Mutating a nanobody against ApaG

The target is the Co2+/Mg2+ efflux protein ApaG from Bacteroidota.

Target sequence: MQALTTHGIRIGVESDFRPGQSFPHRSQYLHVYTIHIKNYNEYPVQLISRHWDITEGDGSKKVVDGPGVVGEQPLIEPEGFHSYSSFCVLAFPLGRMSGYYTMIRLDTGEAFNVDIPAFNLVVPDLLN

Starting nanobody, numbered sequentially along the chain: QVQLVESGGGLVQAGDSLRVSCAGSGFFQFSLLKGWFRQAPGKEREFVASIDFDDKTEYADSVRGRFTISRDNAESMMYLQMNSLKPEDTAVYYCAASGAYTGPVRRPSSYEYWGQGTQVTVSS

Folding the sequences together gives this model.
């Protein structure tokens, strides 16, 4: 699991290639990733939006911006946790994701960005 | 964009079987959570069944043992096989899906995309 802590918020990431939901003959490689969020601050925060930079194996790039995660803008109490899974479909057997969440601290209303650790999306059979 | 269209509803007798289908477009075949909900007149929408990306299924107690959820990702389809139907199963059945997944699969708020519903009527 890759992890980073920004402004007292720890983001952990793990990912998995899903051969049963992938269609290589259509250039569709499904990866499931799980995000773990821990708030180490003494104040509650709310996740407002996400930003993803996605790089395919040919070097091409995509950006995903959206409100919240899983249709929610979760409030995370001091020492609280939030976790969710989502997917990324790549056209190539190798890719990379990185990005950040925009959060607000609820005691002041101030916004800040929390880094998501970069991670590779790899089809395991192609590494050996 | 994901669009969901249910089909296969109708009028049946108590004890009969019926299969409802959900056809999905866009990224539906990659959705991590898929499910069925139903709503009878004057009642709140209630959970029926779900299936996740690991093929873990859950069922409402009222349907367990009678209903089976399944999916065909290659055809972008989800199904609900309903056996031993009872008049209390009469409802509009909705398929639902989410590209992401937080785990509380019985809550409607866990689902991002919804179909328009198909009517199932079970006469005694």
């Amino acid at each position: 699991m890759q992890a980073l802590t920004t402004h007292g918020i720890r983001i952990g990431v793990e990912s998995d290639f899903r051969p049963g939901q992938s269609f290589p003959h259509r250039s569709q490689y499904l990866h499931v990733y799980t995000i773990h969020i821990k708030n180490y601050n003494e104040y509650p925060v709310q996740l407002i939006s996400r930003h993803w930079d996605i790089t395919e194996g040919d070097g091409s790039k995509k950006v995903v911006d959206g409100p919240g995660v899983v249709g929610e803008q979760p409030l995370i109490e001091p020492e609280g946790f939030h976790s969710y899974s989502s997917f990324c479909v790549l056209a190539f057997p190798l890719g990379r994701m990185s990005g950040y969440y925009t959060m607000i601290r609820l005691d002041t209303g101030e916004a800040f960005n929390v880094d998501i650790p970069a991670f590779n999306l790899v089809v395991p059979d192609l590494l050996n | 964009q994901v669009q969901l269209v249910e089909s296969g509803g109708g009028l049946v007798q108590a004890g009969d079987s019926l299969r409802v289908s959900c056809a999905g477009s866009g990224f539906f075949q990659f959705s991590l959570l898929k499910g069925w909900f139903r709503q009878a007149p004057g009642k709140e929408r209630e959970f029926v069944a779900s299936i996740d990306f690991d093929d873990k299924t859950e069922y409402a107690d009222s349907v367990r043992g009678r209903f089976t959820i399944s999916r065909d990702n290659a055809e972008s389809m989800m199904y609900l096989q309903m056996n031993s139907l009872k008049p209390e199963d009469t409802a509009v059945y909705y398929c639902a899906a989410s590209g992401a997944y937080t785990g509380p699969v019985r809550r409607p708020s866990s689902y991002e995309y919804w179909g328009q519903g198909t009517q199932v009527t079970v006469s005694s």

The structures and binding effects described here, however plausible, are predictions rather than measurements.

1. The first candidate carries F30V in the binder's CDR1 loop. In the starting design, our first baseline, F30 nestles among target residues F23, Q28, L30, F87 and V89. The variant is predicted to lose affinity, so the baseline stands. It cannot be placed on the target with confidence, which leaves its contacts unknown. This largely hydrophobic patch probably depends on a close fit to the phenyl ring, which the much smaller valine cannot supply.

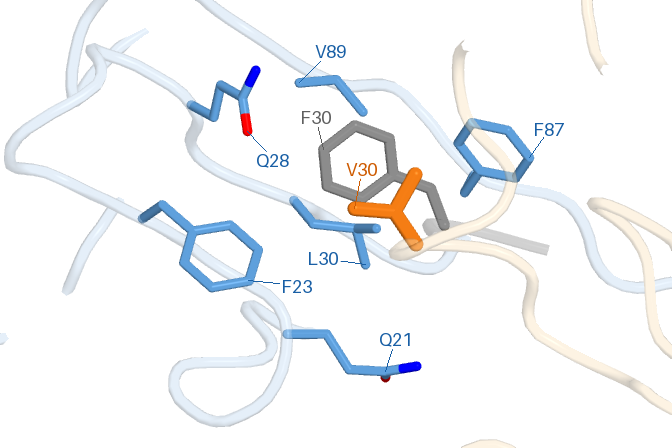
Binder mutation F30V with target Q21, F23, Q28, L30, F87 and V89, showing the old side chain in gray, the new one in orange and target residues in blue. Here and below, any dashes link polar atoms that lie close in one sampled model; only those that persist from model to model count as bonds in the text.

2. Next, A100Q and Y101I arrive together in CDR3. Binder A100 rests against target V70 and S86, while Y101 forms a backbone-to-backbone hydrogen bond with target S85. The result is a binder of comparable predicted strength, and neither mutation is kept. Q100 retains the alanine's contacts, reaches target Y84 and hydrogen-bonds to the backbone of V70. I101 preserves the bond to S85, plausibly because that bond uses only main-chain atoms. Added contacts need not bring a net gain, although the two mutations could also be offsetting each other.

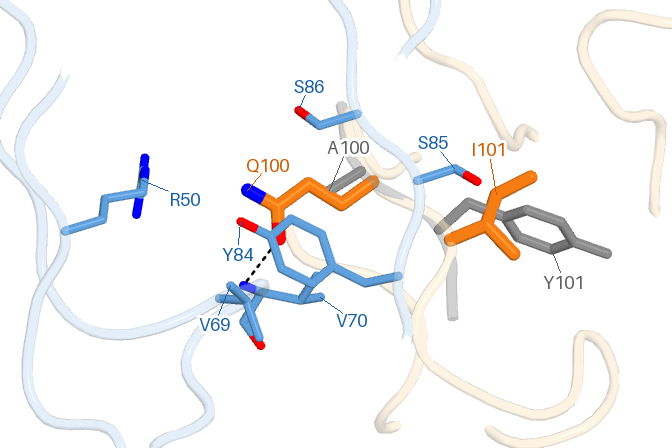
Binder mutations A100Q and Y101I with target R50, V69, V70, Y84, S85 and S86.

3. This candidate pairs S31R in CDR1 with Y101F in CDR3. Binder S31 only grazes target Q21, and Y101 makes the backbone bond to target S85. Predicted engagement of the target wanes, and both mutations are dropped. No reliable complex emerges. Arginine may be too bulky at position 31, or the tyrosine hydroxyl may matter in a way the contacts do not reveal, but the two effects cannot be separated.

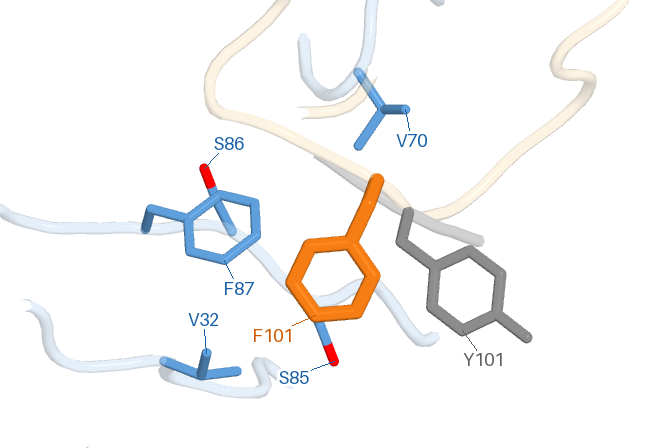
Binder mutation Y101F with target V32, V70, S85, S86 and F87.

4. E112Y replaces a CDR3 glutamate that lightly brushes target V70 and G71. Swapping in tyrosine is expected to leave a weaker binder, so E112 stays. The variant's placement is uncertain. The mutation removes a negative charge and adds a large ring, but the glutamate's faint contacts do not explain why that should be costly.

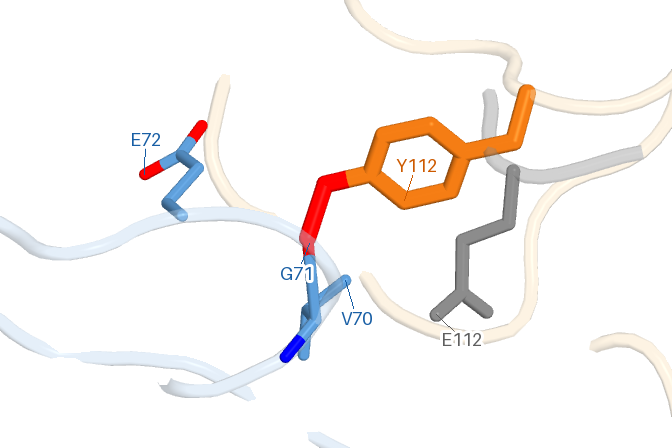
Binder mutation E112Y with target V70, G71 and E72.

5. L32I alters a CDR1 leucine that lies against the target's strand residues V32, S85, S86 and F87. Predicted affinity is compromised, and the leucine is retained. There is no dependable model of the new contacts. Isoleucine has the same size and a similar hydrophobic character but branches closer to the backbone, which suggests that this site is sensitive to shape.

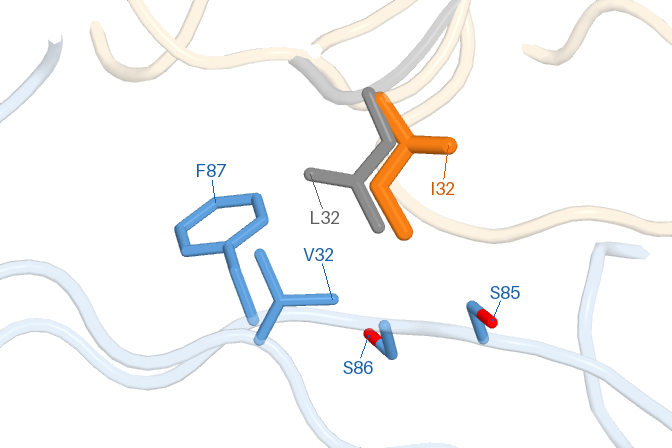
Binder mutation L32I, overlaid on the baseline's pose, with target V32, S85, S86 and F87.

6. S109I and E112K both fall in CDR3. Binder S109 has no lasting contact with the target, and E112 just reaches target V70 and G71. Computed affinity declines from the baseline, and the pair is set aside. The candidate has no well-defined binding position. An exposed isoleucine or the charge reversal could be responsible. The earlier E112Y result casts some suspicion on losing the glutamate, without settling the matter.

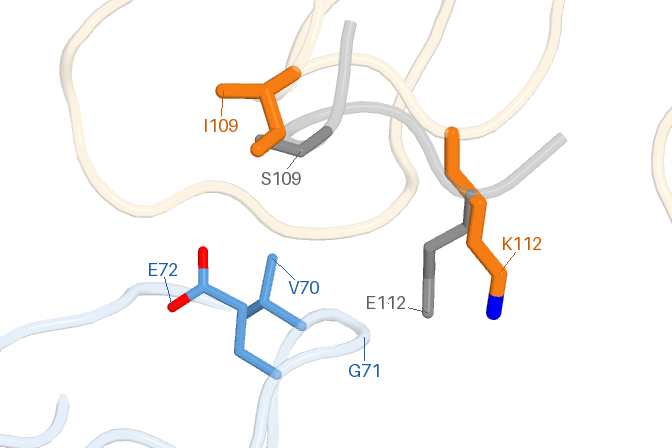
Binder mutations E112K and S109I with target V70, G71 and E72.

7. F30K returns to the CDR1 phenylalanine surrounded by target F23, Q28, L30, F87 and V89. This variant is predicted to lose affinity and is not carried forward. Its arrangement on the target is unresolved. Lysine has length but no flat ring, and burying its charge among mostly nonpolar neighbors would probably be expensive.

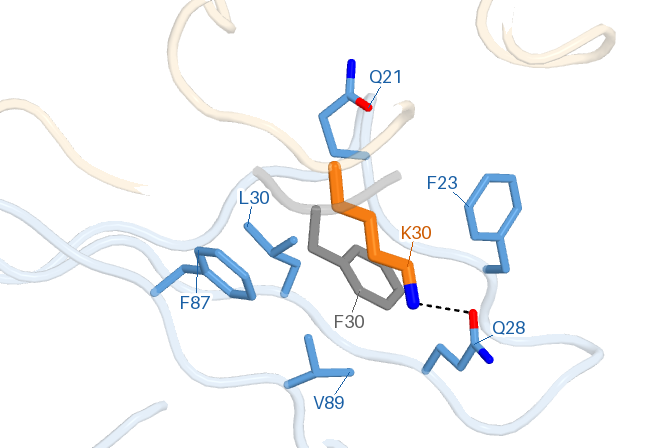
Binder mutation F30K with target Q21, F23, Q28, L30, F87 and V89.

8. F30Y adds a hydroxyl to the same binder ring, which contacts target F23, Q28, L30, F87 and V89. The candidate is modelled as a weaker binder than the baseline, so F30 remains. Again, no trustworthy complex is available. Taken with valine and lysine, tyrosine suggests that the patch selects for both the shape and the nonpolar character of phenylalanine, perhaps lacking room or a partner for the hydroxyl.

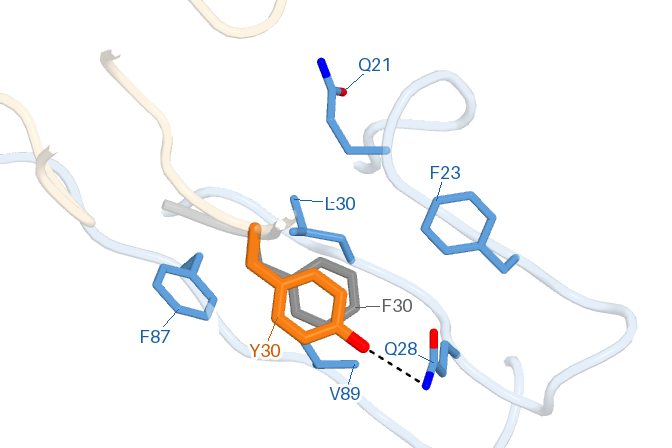
Binder mutation F30Y with target Q21, F23, Q28, L30, F87 and V89.

9. G99D gives a side chain to a CDR3 glycine that only skims target S86 and F87. Predicted engagement intensifies greatly, and this candidate becomes the baseline. D99 now presses against target F87. Elsewhere, binder F53 gains a backbone hydrogen bond to target Q21, binder framework residue A74 gains one to target R26, and binder Q29 loses its bond to Q21. No salt bridge appears for the aspartate, so charge pairing is not an evident explanation. Replacing a flexible glycine may instead steady CDR3 and adjust how the whole nanobody sits, which would fit these distant changes.

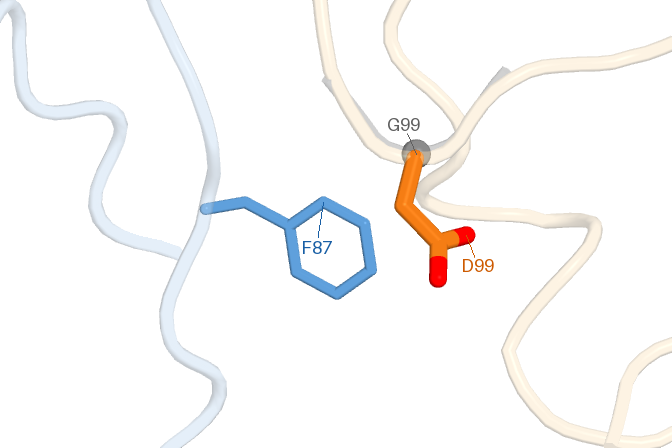
Binder mutation G99D with target F87.

10. A100T changes the neighboring CDR3 residue, an alanine in contact with target V70 and S86. Swapping in threonine is predicted to make a stronger binder, and it joins G99D in the baseline. T100 lies against target V70 and Y84. Binder D99 gains a backbone hydrogen bond to target S86, while binder T102 gives up its contact with V70. The larger, branched side chain may fill the space by V70 and Y84 better and help position the adjacent backbone.

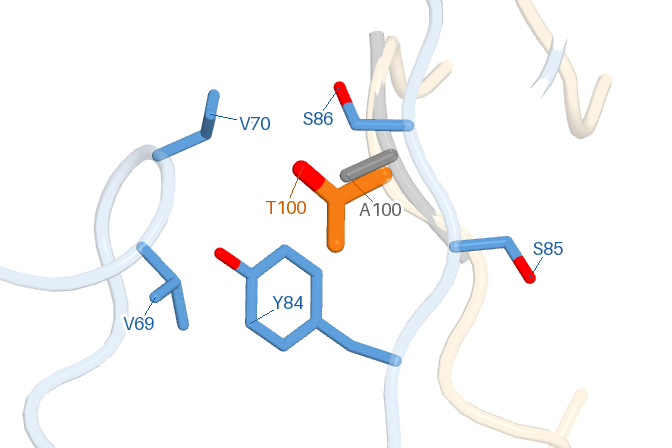
Binder mutation A100T with target V69, V70, Y84, S85 and S86.

11. L32K puts lysine in place of the CDR1 leucine that covers target V32, S85, S86 and F87. Predicted affinity is severely compromised, and the baseline is unchanged. No convincing bound arrangement is found. Lysine probably sacrifices the leucine's close fit while also bringing a charge up against the nonpolar side chains of target V32 and F87.

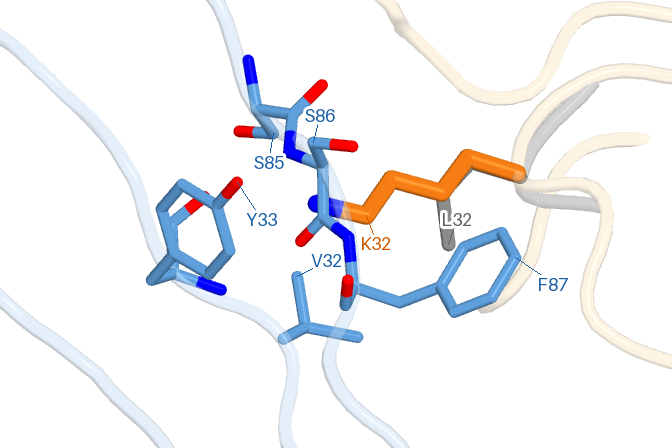
Binder mutation L32K, overlaid on the baseline's pose, with target V32, Y33, S85, S86 and F87.

12. This candidate combines Q29G in CDR1 with E112K in CDR3. In the current baseline, Q29 makes only glancing contact with target F23, R26 and Q28, while E112 now leans on target V70. Computed affinity falls steeply, and neither mutation is kept. The new contacts cannot be read with confidence. Glycine might loosen CDR1, and lysine might disturb CDR3 near V70. Every candidate that replaces E112 has fared worse, but E112K has only appeared with another mutation, so its share is unknown.

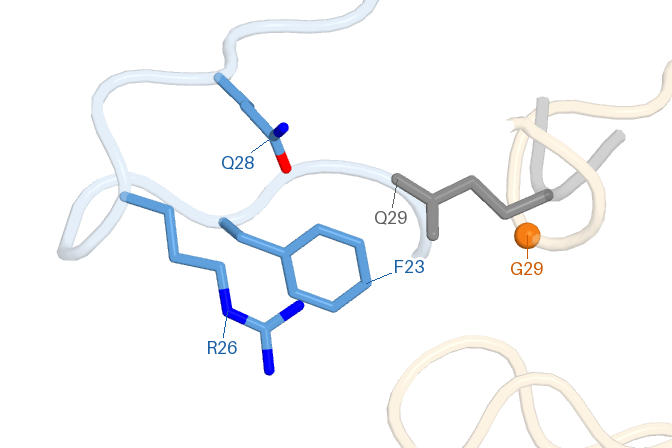
Binder mutation Q29G with target F23, R26 and Q28.

13. D54N in CDR2 is paired with T100F in CDR3. Binder D54 forms a salt bridge with target R18, and T100 touches target V70 and Y84. The variant is predicted to gain affinity, and both mutations enter the baseline. N54 holds R18 through a hydrogen bond in place of the salt bridge, and F100 spreads across target R50, V69, V70, Y84 and S86. The ring's broader packing is a plausible source of the gain, but this comparison cannot assign the credit to either mutation.

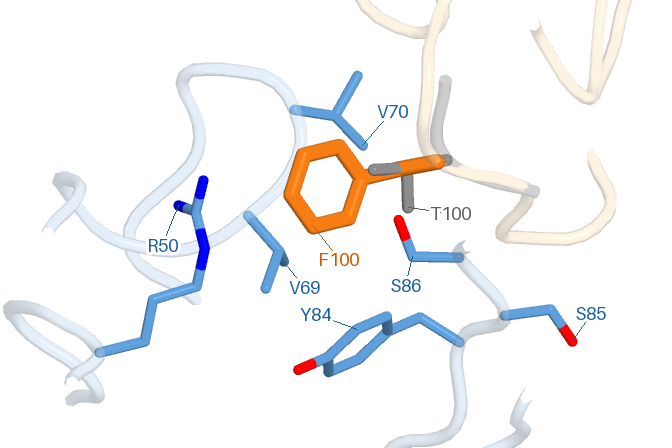
Binder mutation T100F with target R50, V69, V70, Y84, S85 and S86.

14. Here F53W in CDR2 accompanies Y101S in CDR3. Binder F53 sits against target R18 and V32 and makes backbone hydrogen bonds to R18 and Q21, while Y101 pairs with the backbone of target S85. The candidate is a weaker predicted binder, so F53 and Y101 stay. W53 keeps the Q21 bond and V32 contact and reaches S85, but loses its packing and hydrogen bond with R18. S101 retains the backbone pairing. The larger indole may fit poorly beside R18, or the small serine may leave CDR3 less well supported, and either could account for the decline.

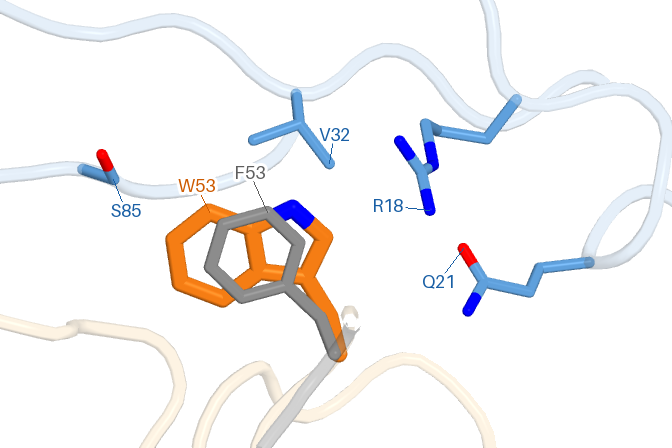
Binder mutation F53W with target R18, Q21, V32 and S85.

15. L32H introduces histidine at the CDR1 position where leucine meets target V32, S85, S86 and F87. Predicted affinity drops sharply, and L32 is retained. The variant cannot be positioned reliably. A flat, polar ring is probably a poor match for this surface. Together with the isoleucine and lysine results, this points to a need for both leucine's shape and its hydrophobicity.

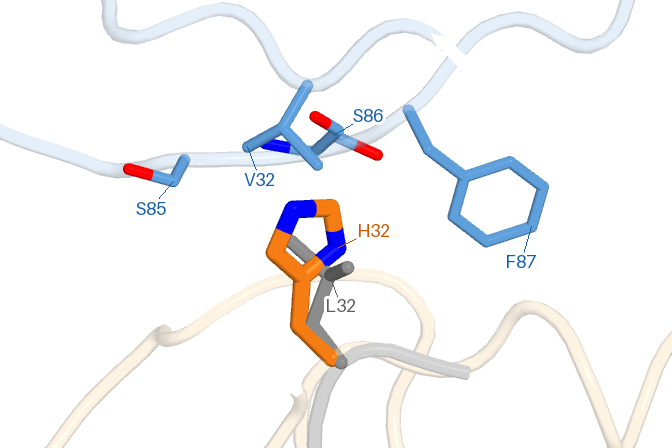
Binder mutation L32H, overlaid on the baseline's pose, with target V32, S85, S86 and F87.

16. F100N places a small amide where the CDR3 phenylalanine spans target R50, V69, V70, Y84 and S86. Computed affinity declines from the baseline, and F100 stays. N100 still touches V70 and forms a hydrogen bond to S86, but no longer reaches R50, V69 or Y84. The new bond apparently does not repay the lost packing. This single mutation supports the value of the ring, though it leaves the contribution of D54N open.

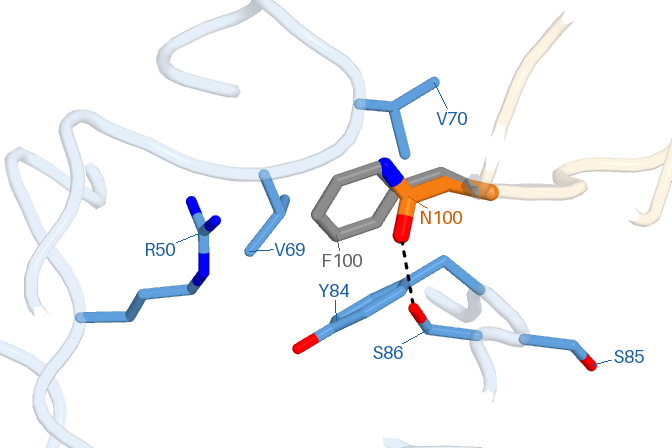
Binder mutation F100N with target R50, V69, V70, Y84, S85 and S86.

The best design overall is candidate 13, which differs from the start by D54N, G99D and A100F. It is predicted to bind far better than the starting nanobody, and its interface is modelled with confidence.

Final sequence: QVQLVESGGGLVQAGDSLRVSCAGSGFFQFSLLKGWFRQAPGKEREFVASIDFNDKTEYADSVRGRFTISRDNAESMMYLQMNSLKPEDTAVYYCAASDFYTGPVRRPSSYEYWGQGTQVTVSS

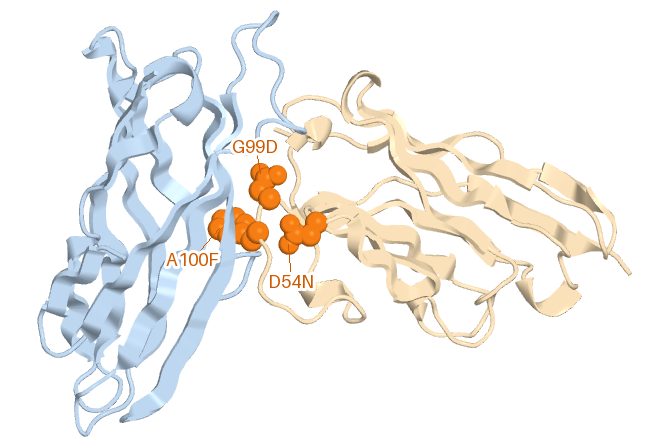
The whole final complex, with the target in pale blue, the binder in pale orange and the side chains that differ from the start as orange spheres.

Against this target, the predictions favor closely fitted hydrophobic side chains in CDR1. Binder position 30 does best with phenylalanine, facing target F23, L30, F87 and V89, and position 32 with leucine, facing target V32 and S85 to F87. Binder F27 also contacts F87, though it is untested.

In CDR3, they favor aspartate over glycine at 99, the largest predicted gain, and a broad, nonpolar ring at 100 to cover the surface around target V69, V70 and Y84. Binder Y101 pairs with the backbone of target S85, and binder T102 rests on Y84. That pairing survives with isoleucine or serine at 101, but no candidate replacing the tyrosine improves on its baseline. In CDR2, the favored design has phenylalanine at 53 against target R18 and V32, with a hydrogen-bonding partner for R18 at 54, where a negative charge appears dispensable. The binder's framework contributes through A74, which meets target F23 and R26.

The predictions discourage charged or polar replacements at binder positions 30 and 32, and even the conservative F30Y and L32I. They also weigh against shrinking F30 or F100, against the pairs S31R with Y101F and F53W with Y101S, and against replacing E112, despite its modest contact with the target.